Biochemist: How does an antibody grip a surface that mixes greasy helical side chains, charged groups and exposed loop backbone? That is the problem posed by this NIF system FeS cluster assembly NifU N-terminal domain-containing protein.

The target: MEKGIPSDMYREHILELYKSPSNFGTLKNPSHESTEYNSVCGDEITIQLLIKNKVVKDIKFSGSGCVISTVSASLLTDKIKGMSPEDVKELSNKDILKLLKIKITPARIKCALLSLEAAKKALK

The starting Fv: VH: QVQLVQSGGEVKKPGASVKVSCKASGYTLEDYPLSWVRQAPGQGLEWMGWIKPFLGTTKYAQKVQGRVSMTIDTHTSTANMELRSLRSDDTAVYYCAKSNGMGSGGGGVYGMAVWGQGTTVTVSS VL: DVVMTQSPLSLPVTLGQPASISCRSSQSLLDSKGFTGLSWFQQRPGQSPRRLIYKISNRASGVPDRFSGSGSGTDFTLKISRVEAEDVGVYYCMQSLQFPYTFGGGTKVEIK

The predicted pose of the binder on its target:
């Protein structure tokens, strides 16, 4: 039986990000933090931010999740670093989906968006 | 709703092979690492290895290196662990366990969140 | 390999009383990313293991709050604040700092 491999033009890019995600870990003294859950599949993501002088100076993510949630969180946290909190609050679901540069199946949509939900809630 | 259902128990002779299957439901099997753990009668838990299906990689404990193969079939949402050249000290209950890890290295802290019911393998002559 | 040593091996307890289980690792479990790879599992008689605690002190979903974890470095503790009949079983710690992942030898909790 032939083994299924995702047929995605950016598969190798996603693979590299999954192997070595940016900003994975914890902050010692975060100024803002939130944990969000996807109750359907049990995923969880914690976002920790250090905001100084109205700029996101550092950001880490941790938690448990699928390949897509991990890659999405890595890409999002790279994007957010250096932004103002106000600009982070203005990020849309489409902005995050564009970062992935792949077609996201319906089963993976919640995984892709979980980190954005966590980042926005951390700033409330 | 995440569930791992394993194949039934088996009795094998020394030198034979066994394949234990683990069918996943409620989540996408290839998106998460899966570990295999065994427990000899009256003894503790022993980690055998994991498969990270999206990465196409496996890691095996030294004790079983060379005798074990871990694979997945995404069409049937089923993981398989094959242990070859069986010995009497391979008699154990074999478990599959879903890991919720993120990235290499860090995934272990979220590991083994959901376990299968176990498959008893008895190796006797 | 990282060796995980549990004590006691057997822990008879009275219903409603606290229980404490110790786990020591042969090296620090703190990794370079700030995670400590220490988890606790419960195995009730005749059942598969169930994750109780991860990252030293985080309770897994659905685990009662009478279970708590603590510790740092090489010395870790699982506490059950008020033991109930359903808590009978074997408890295992596990390190996930480096491969192979290794478990402690187990602590059997019994009602006396």
């Amino acid at each position: 039986m032939e083994k299924g491999i995702p047929s995605d033009m950016y598969r190798e890019h996603i693979l590299e990000l999954y192997k070595s995600p940016s900003n994975f870990g914890t902050l010692k003294n975060p100024s803002h933090e939130s944990t969000e859950y996807n109750s359907v599949c049990g995923d969880e993501i914690t976002i920790q931010l250090l905001i100084k002088n109205k700029v996101v100076k550092d950001i880490k993510f941790s938690g448990s999740g699928c390949v897509i949630s991990t890659v999405s969180a890595s890409l999002l946290t790279d994007k957010i670093k250096g932004m103002s909190p106000e600009d982070v609050k203005e990020l849309s679901n489409k902005d995050i989906l564009k970062l992935l540069k792949i077609k996201i199946t319906p089963a993976r949509i919640k995984c892709a968006l979980l980190s954005l939900e966590a980042a926005k809630k951390a700033l409330k | 709703q995440v569930q791992l259902v394993q194949s039934g128990g088996e009795v094998k002779k020394p030198g034979a092979s066994v394949k234990v299957s683990c069918k996943a439901s409620g989540y996408t099997l290839e998106d998460y690492p899966l570990s295999w753990v065994r427990q000899a009668p009256g003894q503790g838990l022993e980690w055998m290895g994991w498969i990270k299906p999206f990465l196409g990689t496996t890691k095996y404990a030294q004790k079983v290196q060379g005798r074990v193969s871990m694979t997945i079939d995404t069409h049937t949402s089923t993981a398989n662990m094959e242990l070859r050249s069986l010995r009497s000290d391979d008699t154990a209950v074999y478990y599959c366990a879903k890991s919720n890890g993120m990235g290499s290295g860090g995934g272990g802290v979220y590991g083994m969140a959901v376990w299968g019911q176990g498959t008893t393998v008895t190796v006797s002559s | 390999d990282v060796v995980m040593t549990q004590s006691p091996l057997s822990l008879p307890v009275t219903l409603g009383q606290p229980a404490s289980i110790s786990c020591r690792s042969s090296q620090s479990l703190l990794d370079s990313k700030g995670f400590t790879g220490l988890s606790w599992f419960q195995q009730r008689p005749g059942q598969s293991p169930r994750r109780l605690i991860y990252k030293i002190s985080n309770r897994a979903s659905g685990v009662p709050d009478r279970f708590s974890g603590s510790g740092s470095g090489t010395d870790f503790t699982l506490k059950i604040s008020r033991v109930e009949a359903e808590d009978v079983g074997v408890y295992y710690c596990m390190q996930s700092l480096q491969f192979p992942y290794t478990f402690g030898g187990g602590t059997k909790v019994e009602i006396k």

Structural biologist: It must cover the nonpolar patches without stranding polar groups. Every structure and binding change here is a computational prediction, not an observation. Numbering is sequential along each chain, with HC and LC marking antibody residues and all others belonging to the target.

Biochemist: Is the HC Gly106Asn variant predicted to bind less well than the starting design?

Structural biologist: No, about as well. This CDR-H3 glycine only grazes Phe24, and asparagine finds no lasting partner. HC Ser104 loses its hydrogen bond to the Lys19 backbone at little apparent cost. The start remains the running best.

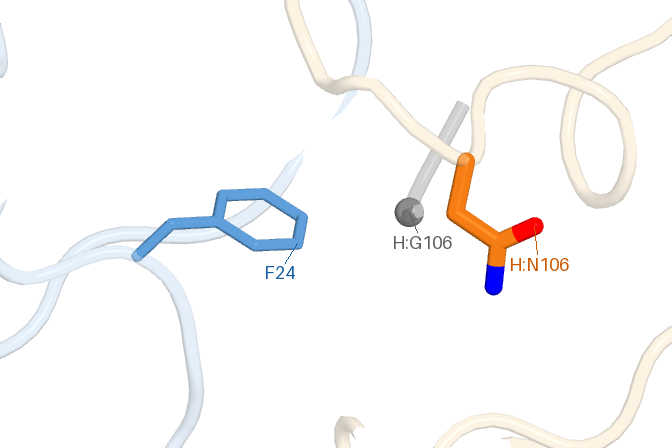
HC Gly106Asn near Phe24, with the old side chain gray, the new one orange and target residues blue. Only one of the repeated predictions is pictured each time, with dashes for its possible hydrogen bonds; the text follows the consensus of the predictions, so the two can differ.

Biochemist: True or false: LC Phe35Trp changes predicted binding very little.

Structural biologist: False; it deteriorates. The CDR-L1 phenylalanine lies against Phe24, Gly25, Thr26 and Ser62. Tryptophan yields no reliable pose, perhaps because its larger ring fits poorly there.

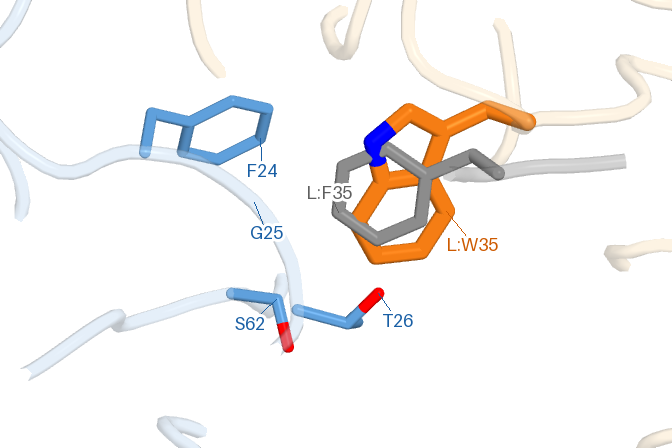
LC Phe35Trp with Phe24, Gly25, Thr26 and Ser62.

Biochemist: Does HC Asp31Leu + Lys52Leu retain, exceed or fall short of the running best's predicted binding?

Structural biologist: It exceeds it and becomes the running best. In CDR-H1, HC Leu31 trades a salt bridge with Arg108 for nonpolar contact, still touching Cys66 and hydrogen-bonding to Val67 through the backbone. In CDR-H2, HC Leu52 reaches Tyr18 and Val67, where lysine had no stable contact. The pose shifts, bringing HC Phe54 against Ile68 and Arg108. Better hydrophobic burial probably outweighs some lost hydrogen bonds, though neither replacement can be credited alone.

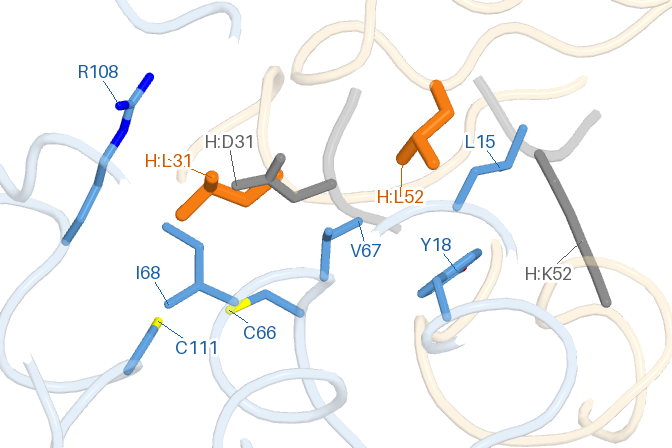
HC Asp31Leu + Lys52Leu among Tyr18, Cys66, Val67 and Arg108.

Biochemist: Is HC Ser104Phe expected to bind less well than the running best?

Structural biologist: Yes, less well. Serine merely brushes Lys19, whereas phenylalanine rests on it and makes backbone hydrogen bonds with Tyr18 and Lys19. But HC Gly101 and HC Tyr110 lose hydrogen bonds to Thr70 and Gly63, so the local gain may unsettle the rest of CDR-H3.

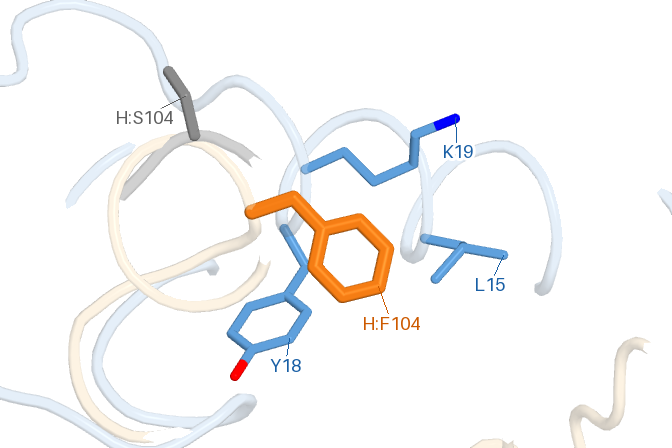
HC Ser104Phe beside Leu15, Tyr18 and Lys19.

Biochemist: True or false: HC Gly101Lys makes little difference to computed binding.

Structural biologist: False; it deteriorates sharply. This glycine's backbone hydrogen-bonds to Tyr18, Thr70 and Gly65. With lysine the complex cannot be modelled confidently, suggesting that so close an approach leaves little room for a side chain.

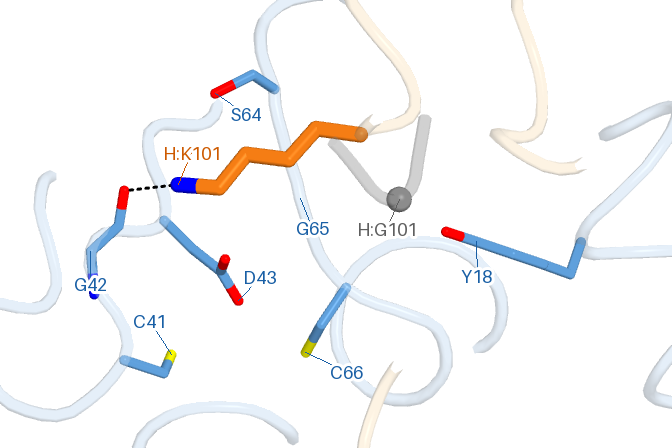
HC Gly101Lys with Tyr18, Ser64, Gly65 and Cys66.

Biochemist: Does HC Tyr27Trp retain, exceed or fall short of the running best in the model?

Structural biologist: It retains about the same binding and is not adopted. The CDR-H1 tyrosine has no steady partner on the target, and tryptophan just skims Cys41. One backbone hydrogen bond appears and another disappears in CDR-H3.

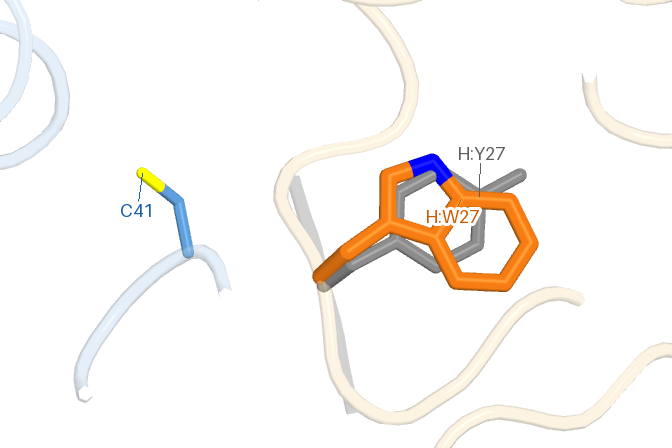
HC Tyr27Trp near Cys41.

Biochemist: Would HC Tyr32Leu be predicted to bind less well?

Structural biologist: Yes. Tyrosine hydrogen-bonds to Asp43 and covers Asp43, Gly65 and Cys66. Leucine keeps only Cys66, presumably lacking both the ring's reach and its hydroxyl.

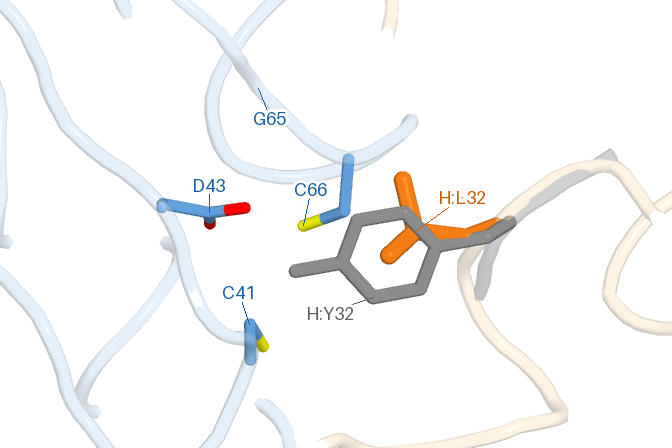
HC Tyr32Leu with Asp43, Gly65 and Cys66.

Biochemist: True or false: HC Glu30Gln + Tyr32Ile leaves predicted binding much the same.

Structural biologist: False; it deteriorates. Neutral glutamine gives up the glutamate's salt bridge with Arg108, and isoleucine, like leucine, holds only Cys66. The pose shifts, and new LC hydrogen bonds to Ser20 apparently cannot compensate. The salt bridge's own share is unresolved.

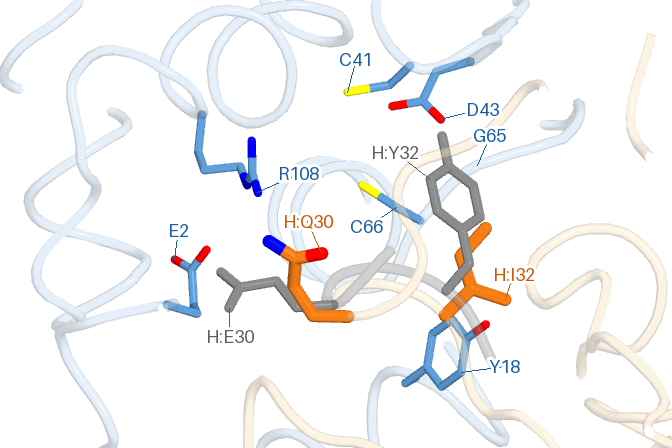
HC Glu30Gln + Tyr32Ile with Asp43, Gly65, Cys66 and Arg108.

Biochemist: Where does HC Leu55Val + Ser104Pro + Gly106Asn + Val109Asn stand against the running best?

Structural biologist: It exceeds its predicted binding, and all four replacements carry forward. HC Val55 keeps leucine's contacts with Ile14 and Leu15, though not the backbone hydrogen bond to Arg11. HC Pro104 meets Phe24, HC Phe54 gains Ile14, and neither asparagine engages the target appreciably. Proline may stiffen CDR-H3 helpfully, but its contribution is not isolated.

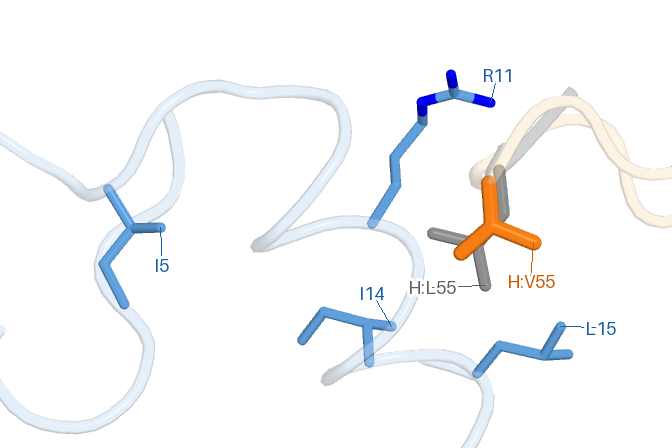
HC Leu55Val beside Arg11, Ile14 and Leu15.

Biochemist: Does the model have HC Leu31Trp binding less well than this running best?

Structural biologist: Yes, far less well. Leucine nestles against Cys66 and Ile68 while its backbone bonds to Val67. Tryptophan gives no trustworthy pose, and is probably too bulky for that niche.

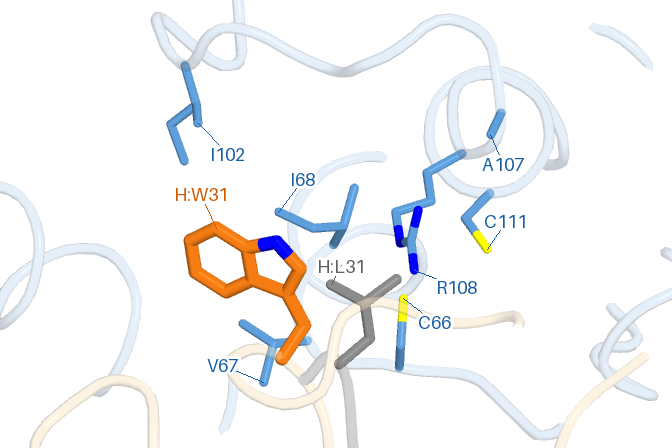
HC Leu31Trp with Cys66, Val67, Ile68 and Arg108.

Biochemist: True or false: HC Phe54Ile + Val55Phe + Gly101Asp + Gly107His hardly alters expected binding.

Structural biologist: False; it deteriorates greatly. HC Ile54 loses the ring's contacts with Ile14 and Ile102, although HC Phe55 adds Arg11 and Val67. HC Asp101 and HC His107 lose the glycines' faint contacts with Tyr18. The blame cannot be divided, but crowding at HC 101 would fit the lysine result.

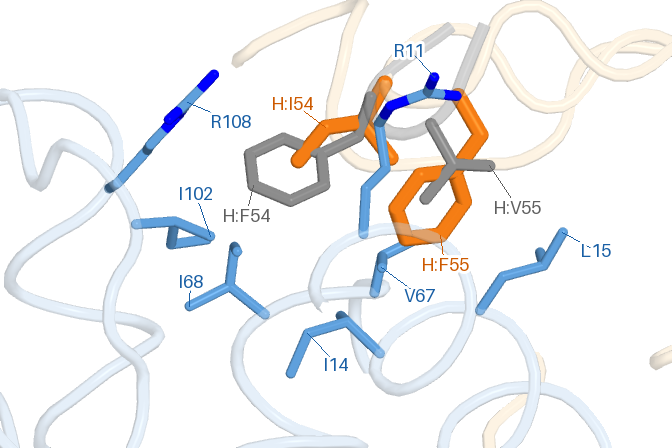
HC Phe54Ile + Val55Phe among Ile14, Leu15, Val67, Ile68 and Ile102.

Biochemist: Does HC Tyr27Asn retain, exceed or fall short of the running best's computed binding?

Structural biologist: It falls far short. Tyrosine now grazes Cys41, and asparagine only brushes Arg108. Yet the pose shifts, parting HC Tyr32 from Asp43 and HC Leu31 from Ile68. Since tryptophan is tolerated, an aromatic ring here may brace CDR-H1.

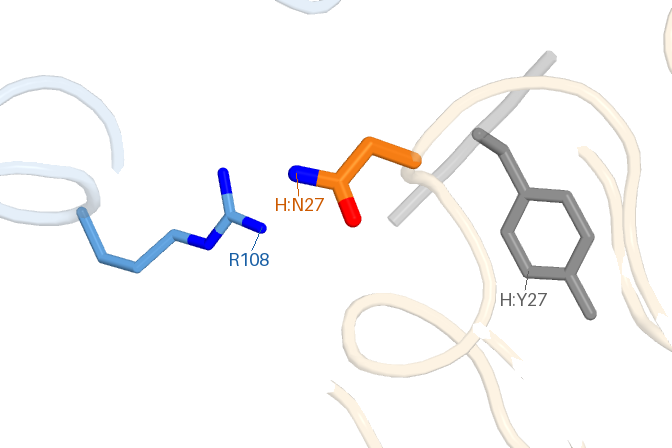
HC Tyr27Asn near Arg108, with the old binder laid onto the new pose.

Biochemist: Is HC Ser99Ile predicted to bind less well?

Structural biologist: No, it binds better in the model and becomes the running best. Neither side chain makes steady contact with the target, and the only gain is LC Phe35 touching Gly25. The contacts do not really explain this; isoleucine might support the base of CDR-H3.

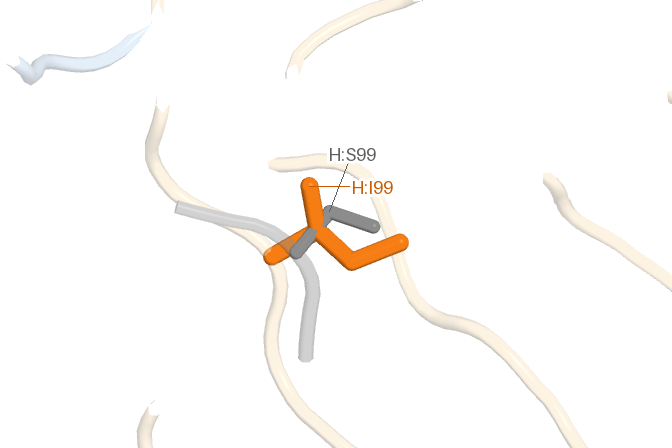
HC Ser99Ile, with no target residue close enough to be drawn.

Biochemist: True or false: HC Leu31Trp + Tyr32Arg + Phe54Leu + Gly103Asn changes predicted binding very little.

Structural biologist: False; it deteriorates severely, and no dependable pose emerges. The originals at HC 31, 32 and 54 span Asp43, the Gly65 to Ile68 stretch and Arg108, while HC Gly103 has only glancing contacts. HC Leu31Trp is very damaging alone, so the other replacements cannot be judged.

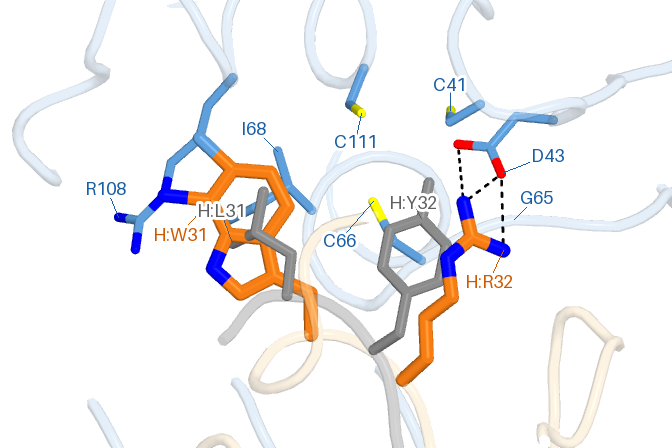
HC Leu31Trp + Tyr32Arg with Asp43, Cys66, Ile68 and Arg108.

Biochemist: And does HC Met102Ile retain, exceed or fall short of the running best?

Structural biologist: Its predicted binding falls short. Methionine threads among Ile45, Phe61, Gly63 to Gly65, Ser69 and Thr70. Isoleucine gains Phe24 but loses Ile45 and Ser69, and HC Asn100 loses its backbone hydrogen bond to Gly65. A shorter, branched chain probably cannot reach as deep.

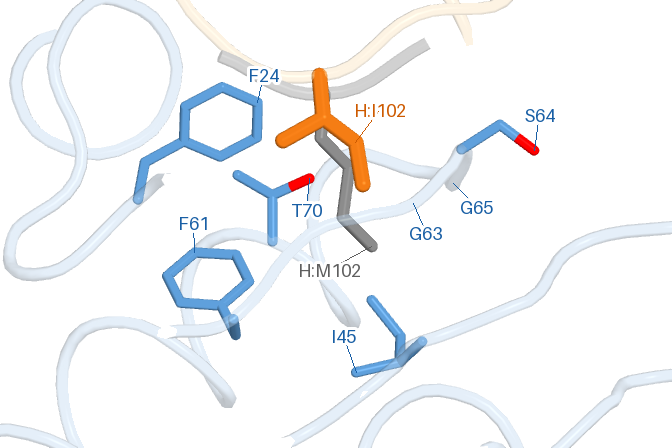
HC Met102Ile among Phe24, Ile45, Phe61 and Thr70.

Biochemist: Which design is best overall?

Structural biologist: The one carrying HC Asp31Leu + Lys52Leu + Leu55Val + Ser99Ile + Ser104Pro + Gly106Asn + Val109Asn. It is predicted to bind far better than the start, with a confidently modelled interface.

Its sequence: VH: QVQLVQSGGEVKKPGASVKVSCKASGYTLELYPLSWVRQAPGQGLEWMGWILPFVGTTKYAQKVQGRVSMTIDTHTSTANMELRSLRSDDTAVYYCAKINGMGPGNGGNYGMAVWGQGTTVTVSS VL: DVVMTQSPLSLPVTLGQPASISCRSSQSLLDSKGFTGLSWFQQRPGQSPRRLIYKISNRASGVPDRFSGSGSGTDFTLKISRVEAEDVGVYYCMQSLQFPYTFGGGTKVEIK

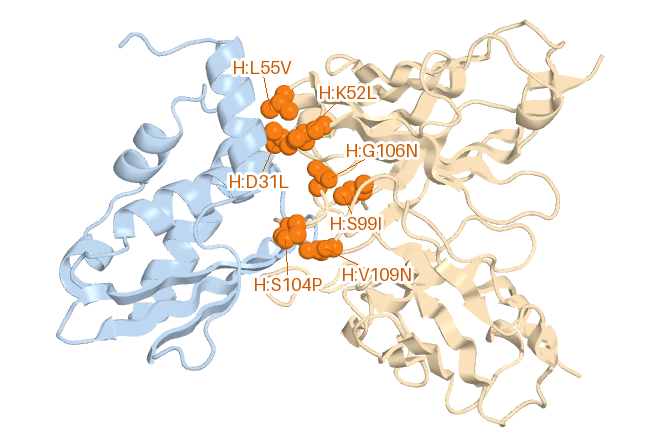
The whole final complex, target pale blue and binder pale orange, with side chains that differ from the start as orange spheres.

Biochemist: So what does this target want from a binder?

Structural biologist: The predictions favor a well-fitted hydrophobic cluster, HC Leu31, Leu52, Phe54 and Val55, over Ile14, Leu15, Tyr18 and Cys66 to Ile68. They favor tyrosine at HC 32 for Asp43, flexible methionine at HC 102 reaching Ile45, and phenylalanine at LC 35 against Phe24, with HC Glu30 still paired to Arg108. Glycine suits HC 101, while an aromatic at HC 27 and isoleucine at HC 99 seem to help indirectly. They disfavor tryptophan at HC 31 or LC 35, phenylalanine at HC 104, charged side chains at HC 101, and shorter side chains at HC 27, 32 and 102.